Student: The target is a GatB/YqeY domain-containing protein from a Chloroflexota bacterium, possibly a single domain of it.

Its sequence is: MTRMSLFQKLETDLAEARRRSDAVALGSLGLLKSEVVNASKEAGFSGSIDDALVIGTARKEIKRRQESAAAYTSAGRTEAAERELAAAEVLKPYLPAQLGPAELEAELRKVIADIEPSGPAGFGQVMKEANLRLAGRASGSDIAATAKRLLAGG

The starting minibinder is: MPTLAERIEAFARRHGVPGLAEAASLLSAPAPGLRETLRYLLRRHILVRFPDGPESERLIRDAEELLR

Where do they meet?

Tutor: On a mostly helical surface, where target A71, Y72 and A75 offer nonpolar contact among charged residues such as E61, R77, R83 and E84. The binder faces it mainly with its second and third helices. All structures and binding outcomes here are predicted from models of the complex, not measured.

Student: Each mutant changes the best binder so far, the parent sequence. What about E22R with L41R? Binder E22 forms a salt bridge with target R83 and touches Y72 and A80, while L41 rests on target S68 and Y72.

Tutor: The pair is predicted to be very harmful, leaving no reliable binding pose. Arginine at 22 would face another positive charge, and at 41 it probably buries a charge in a nonpolar contact.

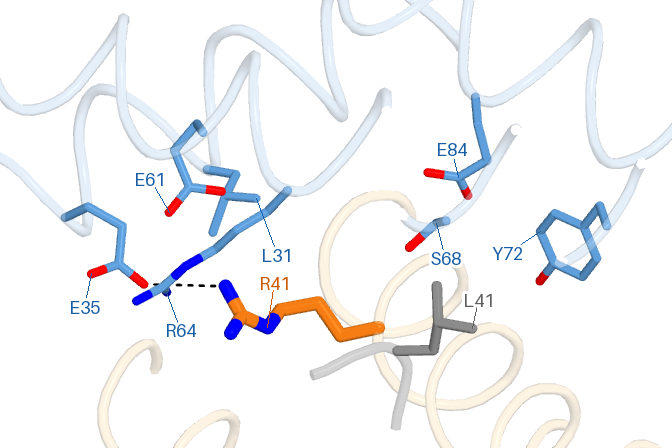
L41R near target S68 and Y72, with the old side chain gray, the new one orange and target residues blue. Here and below, any dashes link polar atoms that lie close in one sampled model; the text follows the consensus of the predictions, so the two can differ.

Student: And L26I with L47F? Binder L26 lies against target A71 and Y72, and L47 against target L31.

Tutor: This is predicted to be helpful, and becomes the parent sequence. I26 keeps the same partners, F47 reaches target S34 as well as L31, and binder A29 now touches target S74. A snugger nonpolar fit may be the reason, though neither swap can take the credit alone.

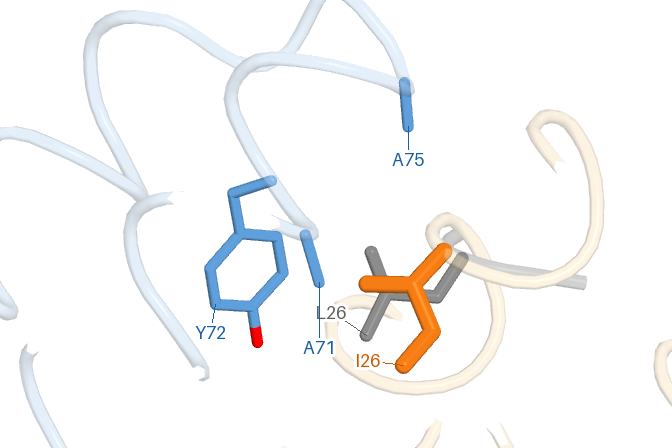
L26I beside target A71, Y72 and A75.

Student: What of A23V with F47E? Binder A23 only grazes target Y72, and F47 covers target L31 and S34.

Tutor: Together they are predicted to be helpful, so both enter the parent sequence. V23 still just brushes Y72, while E47 gives up the ring's contacts and sits near target E35, a like charge. The contacts don't explain the gain.

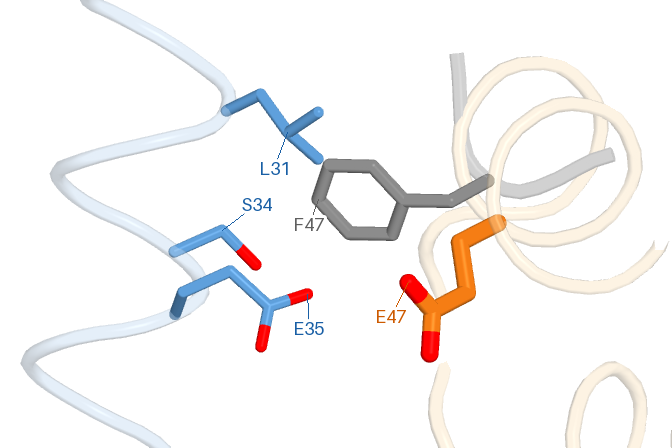
F47E beside target L31, S34 and E35.

Student: How about E22W with S25Q? Binder E22 pairs with target R83, and S25 hydrogen-bonds to R77 in a target loop.

Tutor: They are predicted to be severely harmful, and the model cannot place the binder with confidence. Tryptophan cannot form the salt bridge, and glutamine may be too long for serine's hydrogen bond.

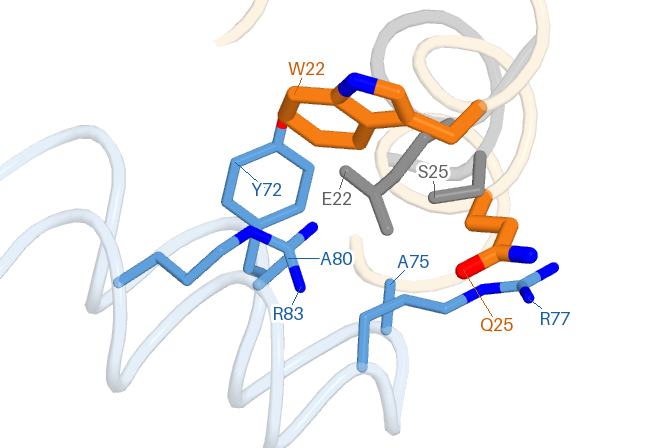
E22W and S25Q overlaid on the parent pose, near target Y72, R77 and R83.

Student: Take I26N with A29Y. Binder I26 contacts target A71 and Y72, and A29, in a loop, nestles against target S74 and A75.

Tutor: That mutant is predicted to be very harmful, with no dependable pose. Asparagine brings a polar group to a nonpolar patch, and tyrosine may not fit alanine's space.

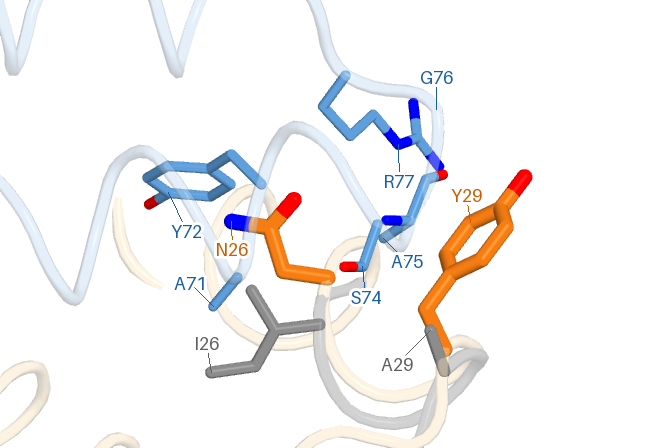
I26N and A29Y overlaid on the parent pose, near target A71, Y72, S74 and A75.

Student: And V23Y with Y40D? Binder V23 skims target Y72, while Y40 hydrogen-bonds to target E61 and leans on E61 and R64.

Tutor: Strongly harmful, the prediction says, and the docking becomes uncertain. Aspartate would replace a hydrogen-bond donor with a negative charge near E61, though the bulk at 23 could also matter.

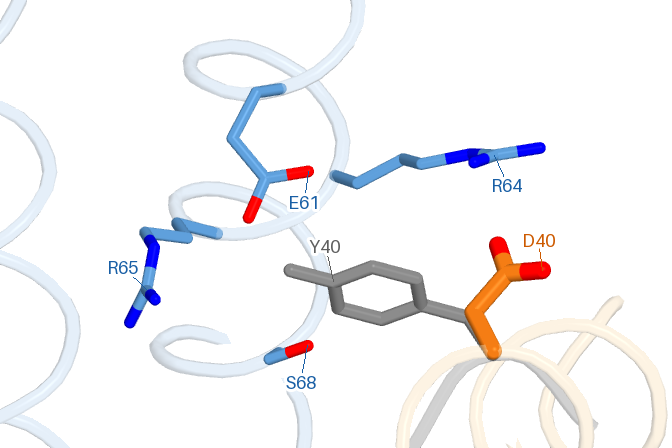
Y40D overlaid on the parent pose, near target E61 and R64.

Student: What about Y40E with R44A? Binder Y40 bonds to target E61. R44 lies along target L31 and R65, a like charge, and forms a salt bridge with E84.

Tutor: The combination is predicted to be very harmful, and no convincing complex emerges. Glutamate probably repels E61, and alanine cannot reach E84.

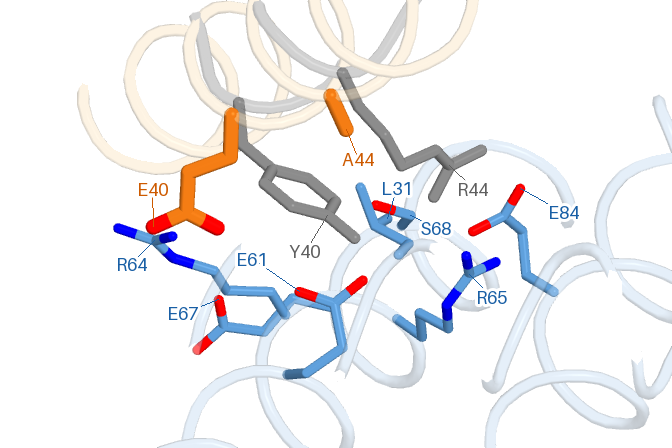
Y40E and R44A overlaid on the parent pose, near target E61, R65 and E84.

Student: Then A29V with R44E? Binder A29 touches target S74 and A75, and R44 sits between target R65 and E84.

Tutor: These are predicted to be highly harmful, with no trustworthy pose. Glutamate might suit R65, but it would oppose E84, and valine may crowd the loop contact.

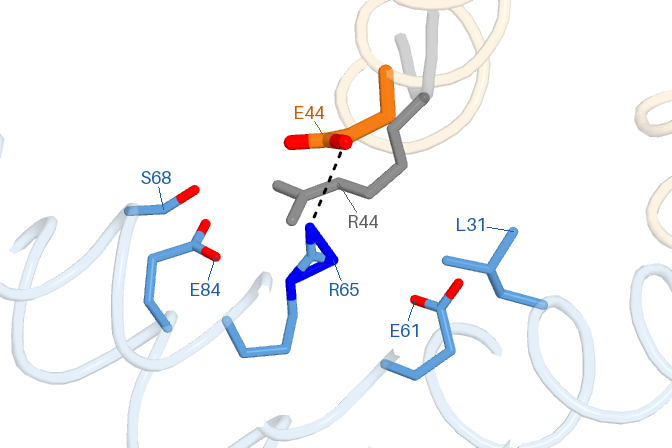
R44E among target L31, R65 and E84.

Student: What happens with V23P and S25V? Binder V23 hardly contacts target Y72, and S25 bonds to target R77.

Tutor: The pair is predicted to be very harmful, leaving the placement unresolved. Proline could disrupt the binder's second helix, and valine has no hydroxyl for R77.

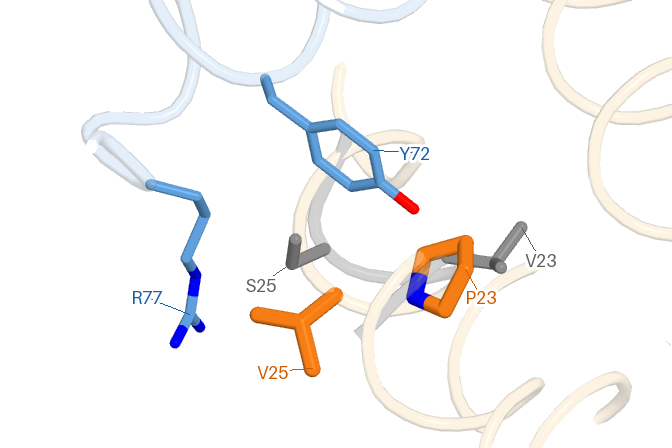
V23P and S25V overlaid on the parent pose, near target Y72 and R77.

Student: And A29L with Y40D? Binder A29 meets target S74 and A75, and Y40 meets target E61 and R64.

Tutor: This too is predicted to be severely harmful, without a credible pose. Y40D has now fared badly with different partners, which casts suspicion on it but doesn't clear the larger leucine.

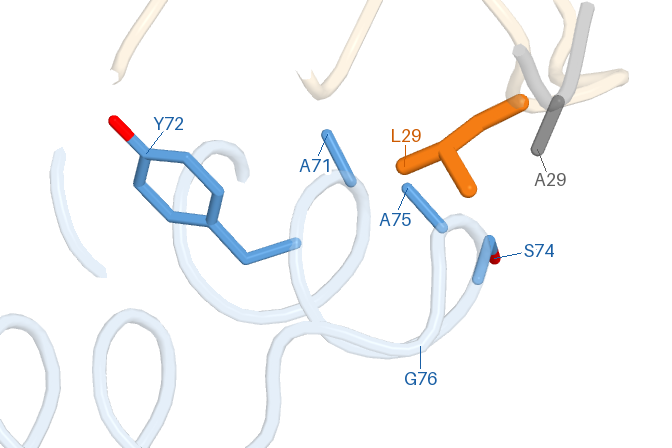
A29L overlaid on the parent pose, near target S74 and A75.

Student: Consider I26T with S28E. Binder I26 rests on target A71 and Y72, and S28 lightly touches target A75.

Tutor: They are predicted to be very harmful, and the binder finds no clear position. Threonine keeps isoleucine's branching but is smaller and more polar, so it probably covers the patch poorly. Glutamate's part is unclear.

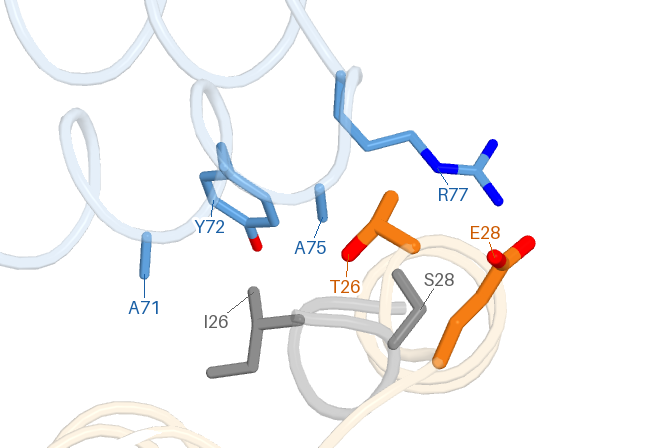
I26T and S28E overlaid on the parent pose, near target A71, Y72 and A75.

Student: What about I26V with Y40F? Binder I26 touches target A71 and Y72, and Y40 donates its hydrogen bond to target E61.

Tutor: Small as they are, these swaps are predicted to be strongly harmful, with no reliable pose. Valine removes a carbon from the nonpolar contact and phenylalanine removes the bonding hydroxyl. Either loss could be responsible.

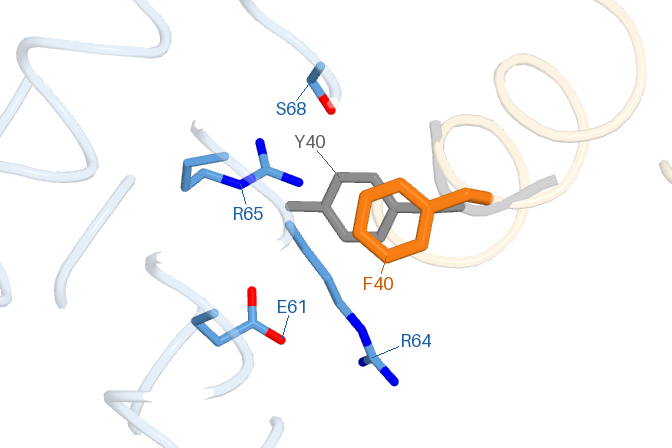
Y40F beside target E61 and R64.

Student: And V23D with R44Q? Binder V23 brushes target Y72, and R44 pairs with target E84.

Tutor: The mutant is predicted to be very harmful, its docking uncertain. Glutamine is polar but lacks the charge for a salt bridge, and aspartate may weaken the binder's helix.

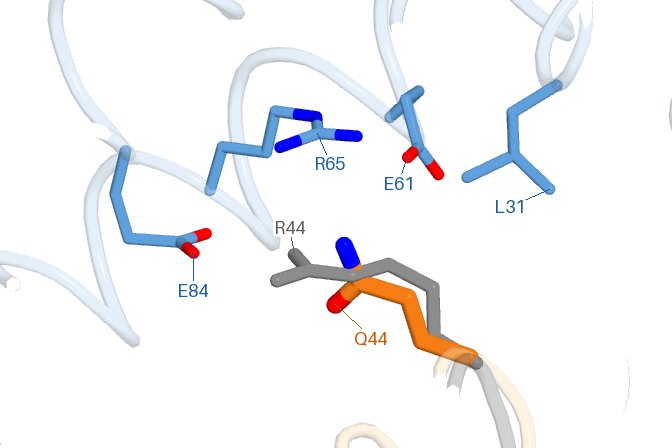
R44Q overlaid on the parent pose, near target L31, R65 and E84.

Student: How do E22Y and S25E fare? Binder E22 engages target R83, and S25 engages target R77.

Tutor: They are predicted to be highly harmful, yielding no convincing complex. Glutamate at 25 might seem a match for R77, but it may be too long, and tyrosine forfeits the charge pairing with R83.

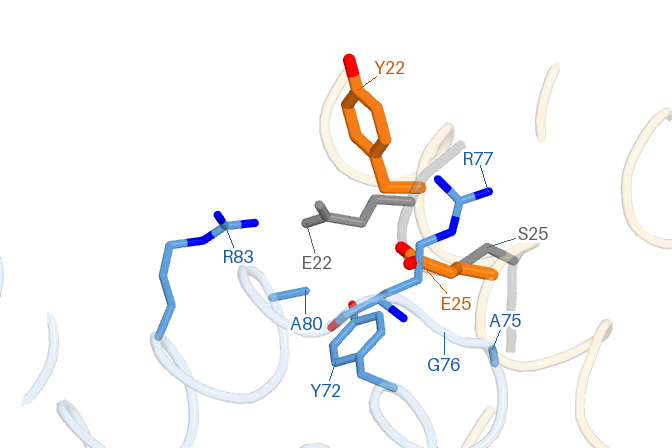
E22Y and S25E overlaid on the parent pose, near target R77, A80 and R83.

Student: What of L41I with R44W? Binder L41 lies on target S68 and Y72, and R44 spans target L31, R65 and E84.

Tutor: Very harmful is the predicted result, and the pose cannot be trusted. Tryptophan adds bulk and loses the salt bridge, while isoleucine's branch near the backbone may fit less well than leucine.

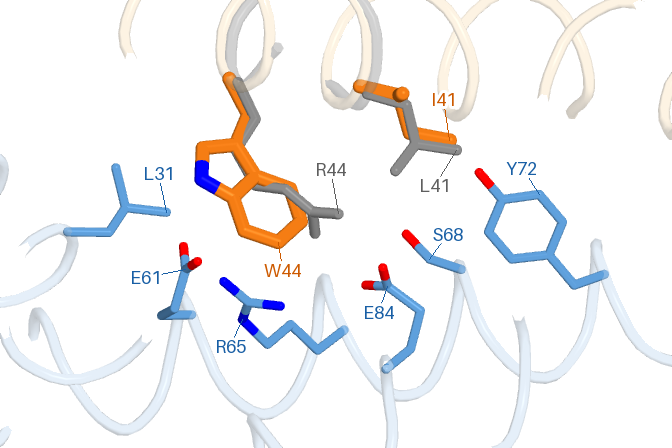
L41I and R44W overlaid on the parent pose, near target S68, Y72 and E84.

Student: And A29I with Y40F? Binder A29 sits against target S74 and A75, and Y40 bonds to target E61.

Tutor: This pairing is predicted to be severely harmful, with no settled placement. The missing hydroxyl is again a suspect, but so is crowding, since every enlargement at 29 has fared badly.

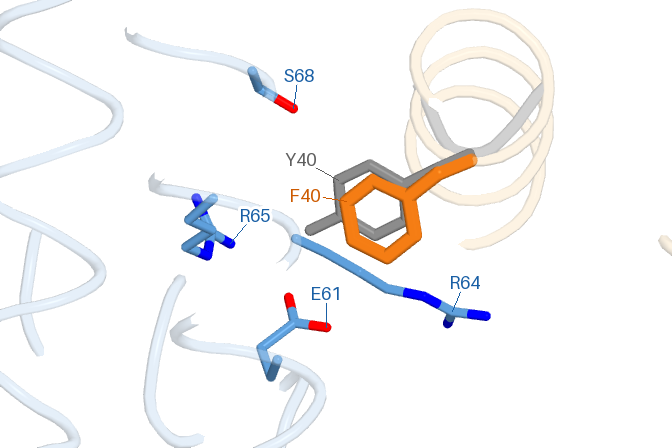
Y40F overlaid on the parent pose, near target E61 and R64.

Student: What about E22D with L41F? Binder E22 pairs with target R83, and both it and L41 touch target Y72.

Tutor: Both swaps keep their chemical class, yet together they are predicted to be very harmful, with no dependable pose. Aspartate may fall short of R83, and phenylalanine may crowd Y72.

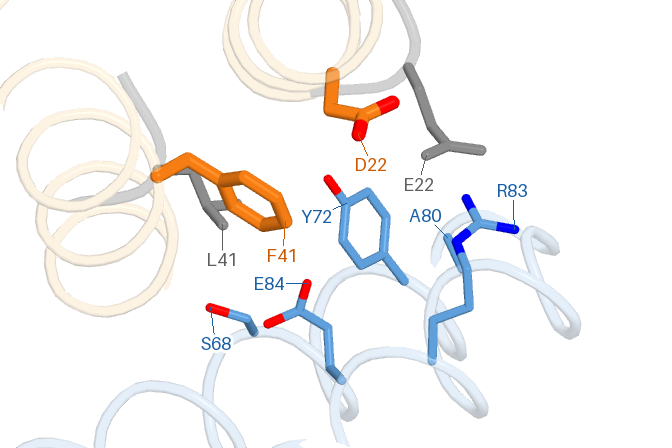
E22D and L41F overlaid on the parent pose, near target S68, Y72 and R83.

Student: And L41Y with R44D? Binder L41 contacts target S68 and Y72, and R44 bridges to target E84.

Tutor: These are predicted to be strongly harmful, and the model offers no credible complex. Tyrosine may be too large for leucine's place, and aspartate would put a like charge near E84.

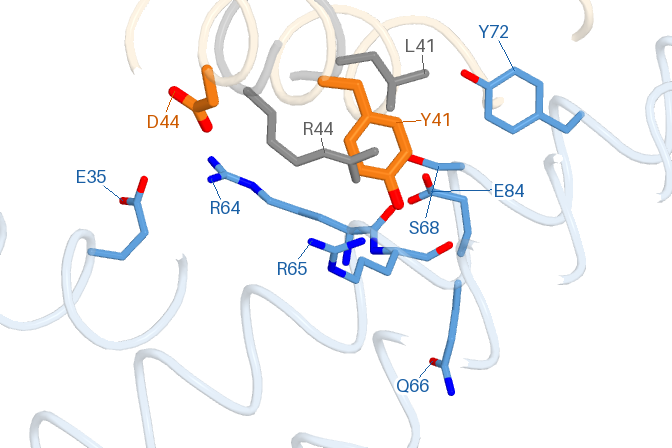
L41Y and R44D overlaid on the parent pose, near target S68, Y72 and E84.

Student: Which design comes out best?

Tutor: The one carrying A23V, L26I and L47E, reached by way of F47. It is predicted to bind far better than the start, with a confidently modelled interface that also brings binder T37 against target S68.

Its sequence is: MPTLAERIEAFARRHGVPGLAEVASILSAPAPGLRETLRYLLRRHIEVRFPDGPESERLIRDAEELLR

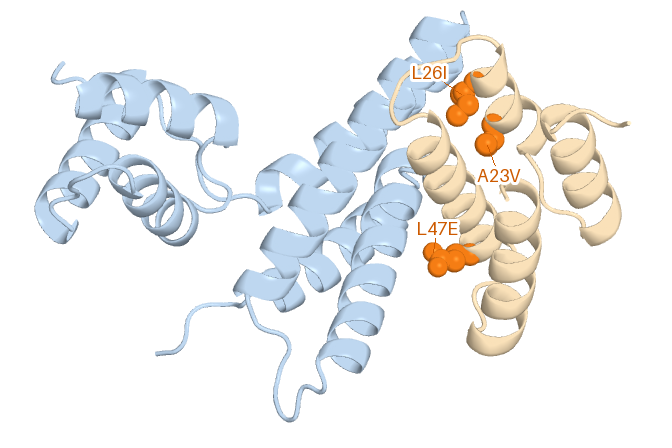
The final complex, with the target pale blue, the binder pale orange and side chains that differ from the start as orange spheres.

Student: So what does this target want from a binder?

Tutor: The predictions favor aliphatic side chains around target Y72, namely binder I26 and L41, with a small A29 against target S74 and A75. Around these they favor polar partners of the right reach: binder E22 for target R83, S25 for R77, Y40 with its hydroxyl for E61, and R44 for E84. Binder positions 23 and 47 seem more flexible, with valine and glutamate in the best design.

They argue against losing those polar pairings, enlarging 29 or 41, making 26 smaller or polar, and putting proline in the second helix. Because the swaps all come in pairs, each of these preferences remains an inference.